A proline lay in a loop at this site, near helices rich in lysine and arginine. The target was an integrase DNA-binding domain-containing protein from Orientia tsutsugamushi, possibly a single domain of it, and the binder was an antibody Fv. All structures and binding effects described here were computed, not measured.

Target: MESISLKLTNRLLRKIKIPNEGTLIIHDEGEAKLKVKVSCTERKILSFEKKFRKEGIKIKIGEFPDLSIKEARKKAKELEN

Starting design: VH: EVQLQQSGAELVKAGASVKLSCPASGLTIRRHYMHWVKQRPEQGLEWIGRIDVRSGSTKFDPKFQGKATITADTSSNTAYLQLSSLTSEDTAVYYCARDEDGSMAYWGQGTTLTVSS VL: DIQMTQSSSSFSVSLGDRVTITCKATEDVEGEVAWYQQKPGSAPRLLISGATTLQTGVPSRFSGSGSGKDYTLSITSLQTEDVATYYCQQYDNFPYTFGGGTKLEIK

Folding the sequences together gives this model.
Amino acid sequence: MESISLKLTNRLLRKIKIPNEGTLIIHDEGEAKLKVKVSCTERKILSFEKKFRKEGIKIKIGEFPDLSIKEARKKAKELEN
Amino acid sequence: EVQLQQSGAELVKAGASVKLSCPASGLTIRRHYMHWVKQRPEQGLEWIGRIDVRSGSTKFDPKFQGKATITADTSSNTAYLQLSSLTSEDTAVYYCARDEDGSMAYWGQGTTLTVSS
Amino acid sequence: DIQMTQSSSSFSVSLGDRVTITCKATEDVEGEVAWYQQKPGSAPRLLISGATTLQTGVPSRFSGSGSGKDYTLSITSLQTEDVATYYCQQYDNFPYTFGGGTKLEIK
């Protein structure tokens, strides 16, 4: 499992190289608790992840491109609050 | 040759519903988004919404929520726009278009809808 | 919603002119801007995608530029067939939105 941090944009996700196996995790520099999983099956799942009392809370927000990055950040901010 | 051959002009009474079709030839819609765009006489372009033809998932401009329904049929390679509760405000040319990476690269010729009282 | 504003609704132009059409977004749209040409009685034609990418079959006298909120379409050496209405459109966030259009008219 490979993980990187980048500012997510719609263009980045359209052009990202699909991993040969497993998943690539991208942590959004624009919204710290937003991430995307890019699978070797070409799916791009957007999720919110937060630690609460050393326990990971992970919520699927949606899938790109049906969910835009601006929509995903908005949903992540709403879940944070 | 790639073509989106929209259905012919429609004259429909206010209060009724209409379903416009956008059959495609020379290209598939199966793995694409199909958009619908409204243009009232001598006015600009308004995005209505789009459908992910693979999943059936739709997105709409809020102004068309409850007014417009977008569907697609992969077996006939056709996208559809249904408009309900028609008023004179719905008199317009309606375009379908196929998405290419977010922009609309292929356009139908448009269907003129006239709503009479 | 992101609004796209084209400040001029029309320009009077002469053949051979360099024409610049501007479009301003209410939010940063990350270069997710398309430009369309529409002639009377016809569907729009995609000219530029991604703010700068010229589409196949579009003459090289067309170009796009801009970033953030501010985008331009330029036509060098205007030809008669370039007389049309031009629309910008953002596709960075839903709903997708068009500018109001800019019509070119020959003097």

Numbering is sequential along each chain. Binder residues are marked VH or VL, and unmarked residues belong to the target. Initially, VL faced K7, N10, R11, R14, S68 and K70, while VH met P65, D66 and E71. Each design was built on, and compared with, the best so far, called the reference.

## Design 1

Were the binder to take on VL E32Q, the predicted result would be a loss of binding. In CDR-L1, VL E32 had formed salt bridges with R11 and R14. Glutamine keeps the size but lacks the charge, which these arginines probably required. The mutant could not be placed reliably on the target.

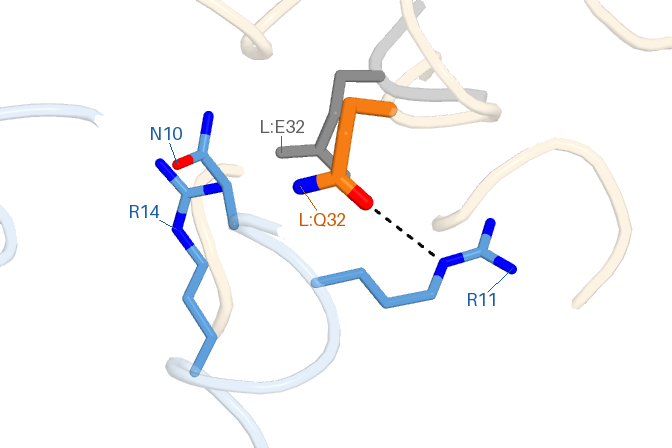
VL E32Q near N10, R11 and R14, with the old side chain gray, the new one orange and target residues blue. Here and below, any dashes link polar atoms that lie close in one sampled model; a bond that most other predictions lack is treated as absent in the text.

## Design 2

VH K59I was predicted to have essentially no effect. The CDR-H2 isoleucine still packed against D66 but gave up the salt bridge to E71, and VL F94 left S68. New contacts may have compensated: VH D101 paired with R14, VL E27 with K70, and VL N93 with E71. The reference was retained.

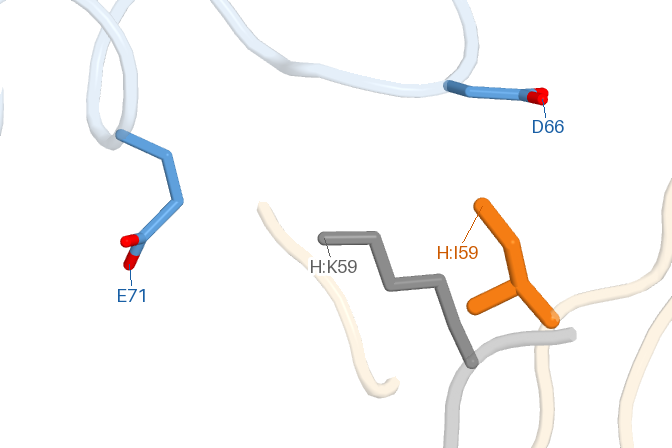
VH K59I near D66 and E71.

## Design 3

When VL E30R/N93H was assessed, the binder was predicted to underperform the reference by far. VL E30 had formed a salt bridge with K7, while VL N93, in CDR-L3, had hydrogen-bonded to S68 and rested against K70. No dependable complex emerged. Charge repulsion from K7 and an ill-fitting histidine ring were both plausible causes.

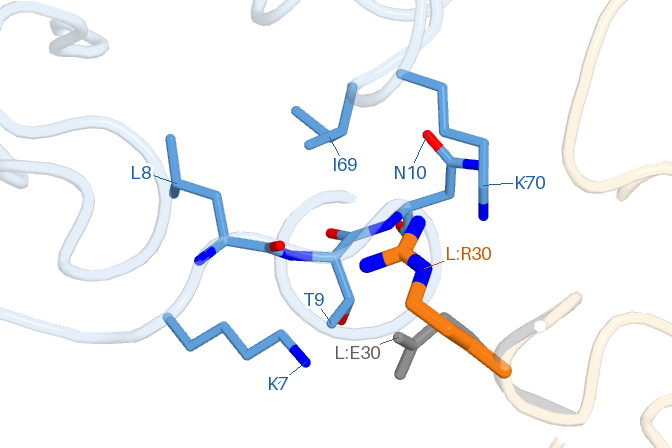
VL E30R, laid onto the earlier pose, near K7, N10 and K70.

## Design 4

With VL N93F in place, the modelled binder appeared to fall far short of the reference. Its position on the target became uncertain. Phenylalanine cannot replace the asparagine's hydrogen bond to S68, and its bulk probably suited this polar spot poorly.

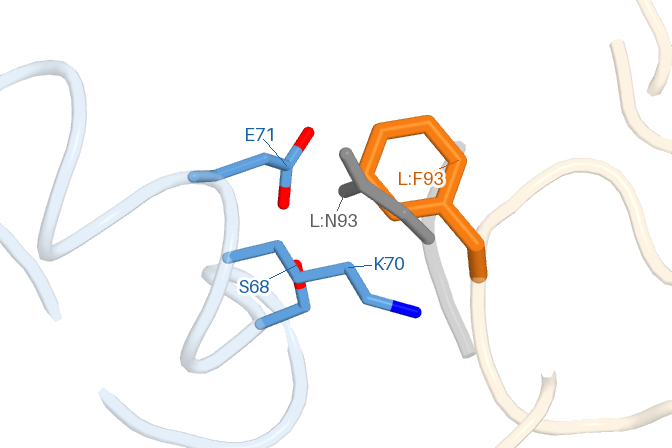
VL N93F near S68, K70 and E71.

## Design 5

The variant combining VH R30T and VL N93S was a weaker predicted binder than the reference. VH R30 had made no lasting target contact, whereas serine may have been too short to reproduce the contacts of VL N93 with S68 and K70. No trustworthy pose was obtained, and neither mutation was tested alone.

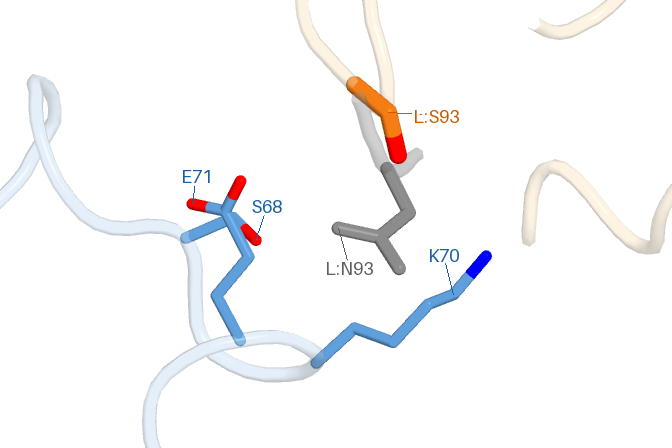
VL N93S near S68, K70 and E71.

## Design 6

The binder was altered by VH Y33H and VL G31F, and its predicted grip loosened. VH Y33, in CDR-H1, had packed against P65, and the backbone of VL G31 had hydrogen-bonded to R11. A more polar ring beside the proline, or added bulk where glycine had been, could explain the loss, but the complex was too uncertain to tell.

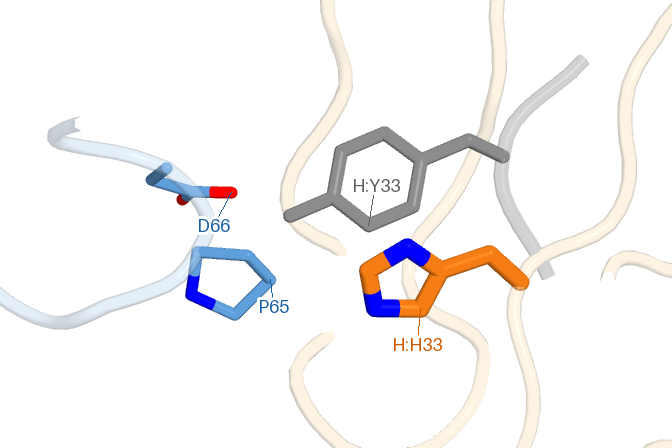
VH Y33H near P65 and D66.

## Design 7

Introducing VH D99E gave a large predicted improvement in binding. Neither residue at this CDR-H3 position touched the target consistently, but nearby VH D101 gained a salt bridge with R14. The longer side chain may have repositioned the loop. That bridge had also appeared in design 2 without net benefit, so it may not explain the whole gain. This design became the reference.

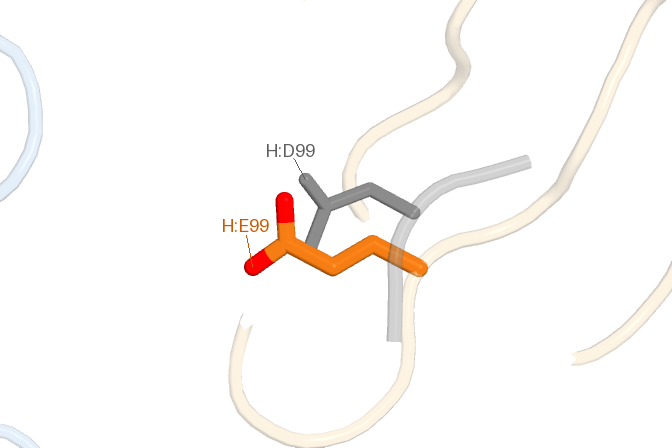
VH D99E, with no target residue close enough to be drawn.

## Design 8

VH K59R together with VL N93D was computed to be favorable. The arginine kept the lysine's salt bridge to E71 and its hydrogen bond to the D66 backbone, but no longer packed against D66. The aspartate preserved the contacts with S68 and K70. Its charge may have suited K70, despite lying close to the similarly charged E71. Neither mutation could be credited alone, and both were carried forward.

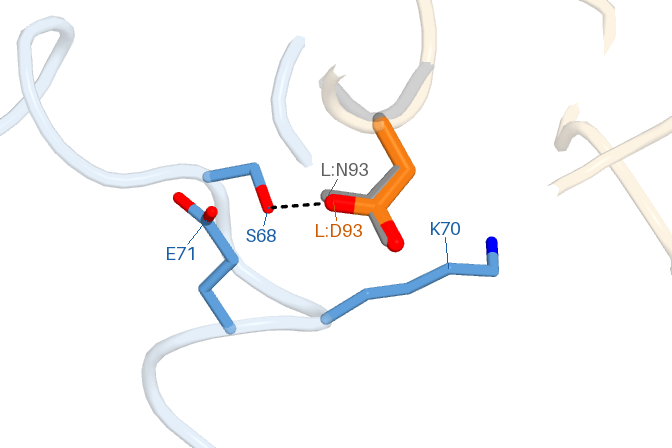
VL N93D near S68, K70 and E71.

## Design 9

On assessment, VL Y91T/F94Y underperformed the reference in predicted binding. In CDR-L3, VL Y91 had grazed N10 and R14, whereas threonine reached only N10. VL Y94 stayed against S68 and hydrogen-bonded to the P65 backbone, but lost the phenylalanine's packing on E71. VH R50 traded its own bond to that backbone for a salt bridge with D66. The new polar contacts apparently did not offset the losses.

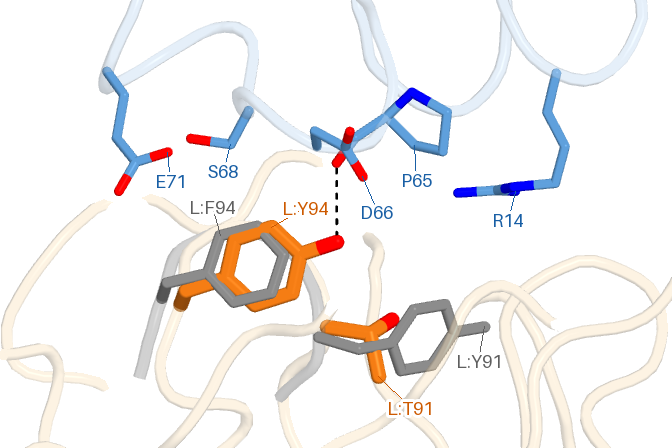
VL Y91T/F94Y near R14, P65, D66, S68 and E71.

## Design 10

With VL F94I, the binder was expected to bind less well than the reference. The phenylalanine had lain against S68 and E71, but isoleucine only brushed E71, suggesting that a branched side chain could not replace the ring. VH R50 gained a hydrogen bond to the D66 backbone and VH D52 no longer sat near the like charge of D66, yet this did not make up the difference.

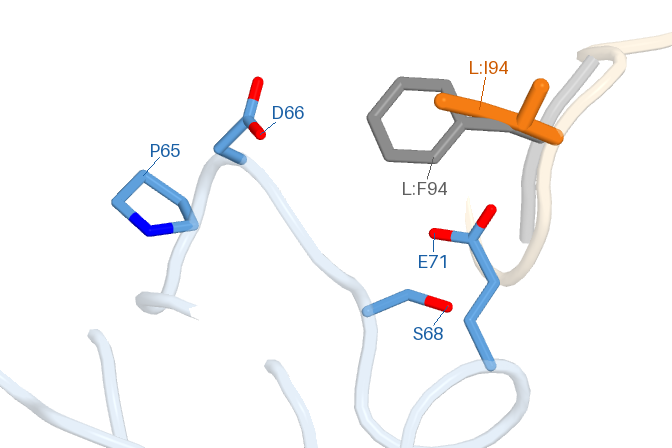
VL F94I near P65, D66, S68 and E71.

## Design 11

The variant carrying VH Y33F and VL F94L was predicted to be weaker than the reference. VH F33 still packed against P65, and VH R50 again bonded to the D66 backbone. VL L94 made only glancing contact with D66 and E71. As with isoleucine, lost ring packing was the likelier cause, although the mutations were not separated.

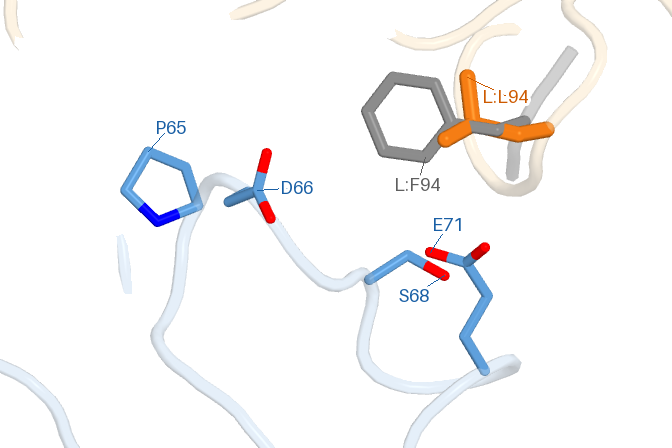
VL F94L near P65, D66, S68 and E71.

## Design 12

The binder received VL D28E, and its modelled grip stayed about the same. This CDR-L1 residue hydrogen-bonded to K70 through its backbone both before and after, so side-chain length probably mattered little. The mutation was not kept.

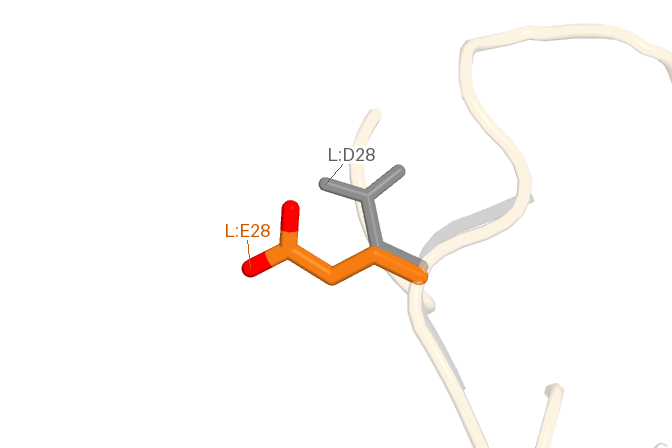
VL D28E, with no target residue close enough to be drawn.

## Design 13

Were the binder to carry VH R50I, a large loss of binding would be expected. In CDR-H2, VH R50 had hydrogen-bonded to the P65 backbone, next to the acidic D66. Isoleucine offers neither a side-chain donor nor a positive charge, which may be why no convincing complex was found.

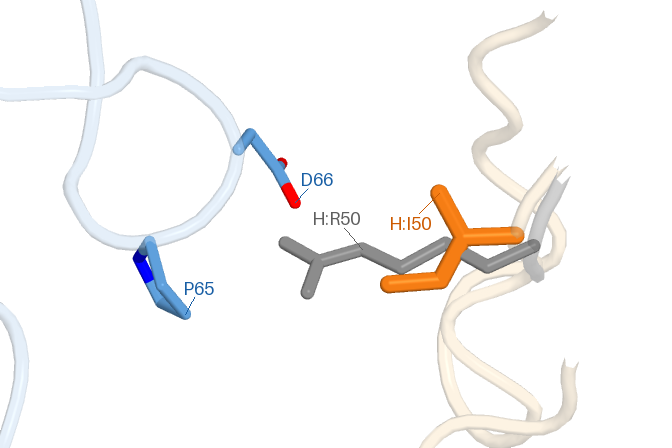
VH R50I, laid onto the earlier pose, near P65 and D66.

## Design 14

VL Y91R was predicted to be strongly unfavorable. The arginine skimmed N10 but lost the tyrosine's light contact with R14. VH D101 also lost its salt bridges to R14 and K15, and VL G31 its backbone bond to R11. Added positive charge beside this basic helix probably disrupted the surrounding network.

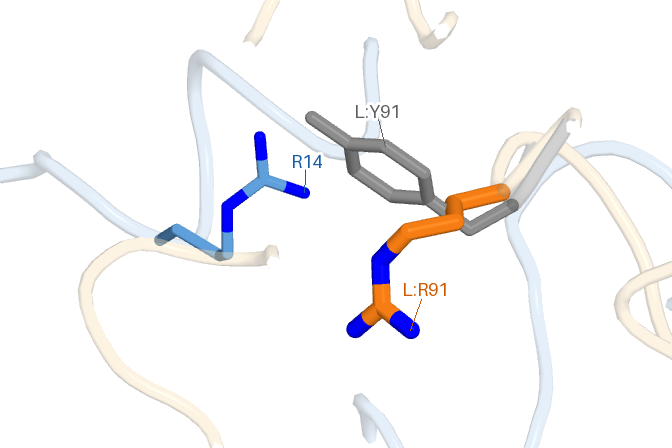
VL Y91R near R14.

## Design 15

VL Y91F was assessed, and the binder fell below the reference in predicted affinity. Phenylalanine touched N10 and R14 as lightly as tyrosine had, so the contacts did not explain the loss. The hydroxyl may have helped to organize the binder's own loops.

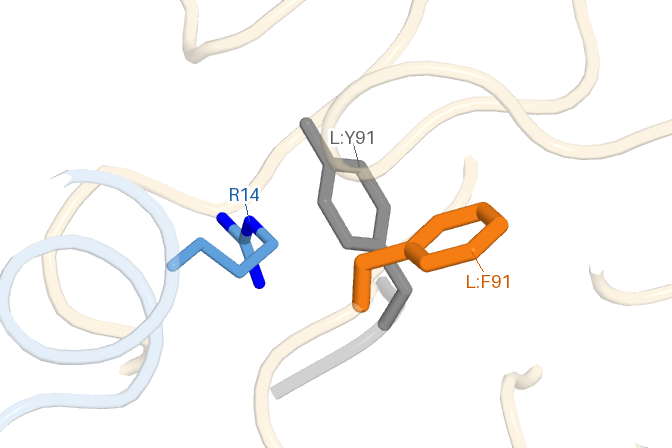
VL Y91F near R14.

## Design 16

With VL D93Y in place, the binder appeared far weaker than the reference in the computation. Tyrosine packed against K70 and E71 but gave up the hydrogen bond to S68. VL I2 also came away from K70, and VL F94 from S68. As in design 4, a large ring seemed to fit badly here.

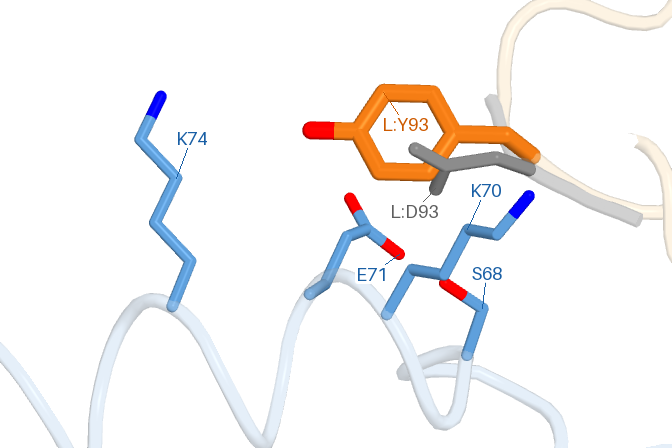
VL D93Y near S68, K70, E71 and K74.

## Design 17

The VH R50Y variant was a much weaker predicted binder than the reference, and its placement was unreliable. Tyrosine can donate a hydrogen bond, yet it did no better at replacing the arginine than isoleucine had in broad terms. Engaging the P65 backbone beside D66 probably depended on arginine's reach and charge.

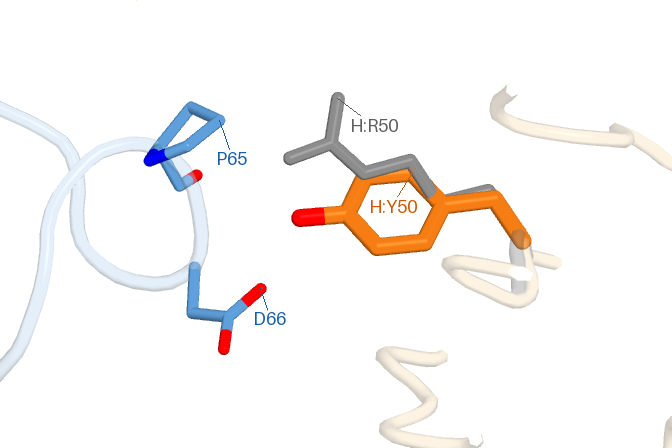
VH R50Y, laid onto the earlier pose, near P65 and D66.

## Design 18

The binder was altered by VH Y33L, and its predicted grip tightened. Leucine maintained the packing against P65, and VH R31 gained a salt bridge with E42. A smaller nonpolar side chain may have let CDR-H1 settle closer to the target. This design became the reference.

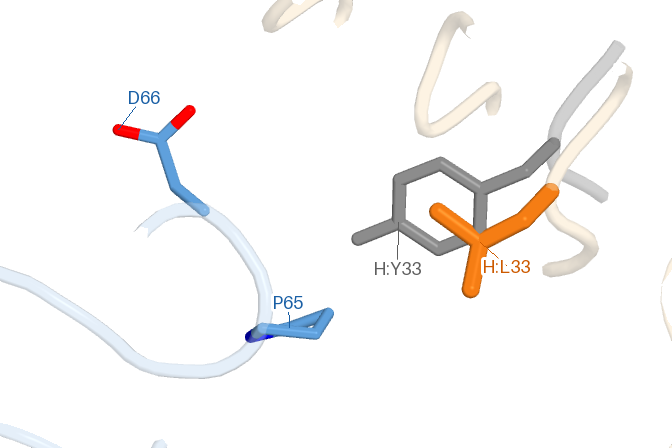
VH Y33L near P65 and D66.

## Preferences of the target

The best design overall was design 18, carrying VH Y33L/K59R/D99E and VL N93D. It had a confidently modelled interface and was predicted to bind far better than the starting design.

Final design: VH: EVQLQQSGAELVKAGASVKLSCPASGLTIRRHLMHWVKQRPEQGLEWIGRIDVRSGSTRFDPKFQGKATITADTSSNTAYLQLSSLTSEDTAVYYCAREEDGSMAYWGQGTTLTVSS VL: DIQMTQSSSSFSVSLGDRVTITCKATEDVEGEVAWYQQKPGSAPRLLISGATTLQTGVPSRFSGSGSGKDYTLSITSLQTEDVATYYCQQYDDFPYTFGGGTKLEIK

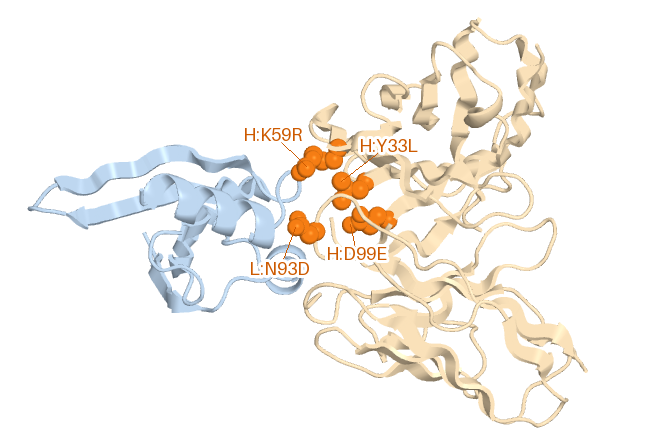
The final complex, with the target pale blue, the binder pale orange and side chains that differ from the start as orange spheres.

The predictions favored acidic side chains facing the target's basic residues: VL E30 at K7, VL E32 at R11 and R14, VH D101 at R14 and K15, and VL D92 at K70. Glutamate at VH 99 helped without steady contact. On the other side, VH R31 and R54 paired with E42, VH R59 with E71, and VH R50 with the P65 backbone.

They also favored leucine at VH 33 against P65, phenylalanine at VL 94 against S68 and E71, tyrosine at VL 91, and aspartate or asparagine at VL 93 to bond with S68. They argued against neutralizing VL E32, adding positive charge at VL 91, replacing VH R50, placing large rings at VL 93, or exchanging VL F94 for an aliphatic residue.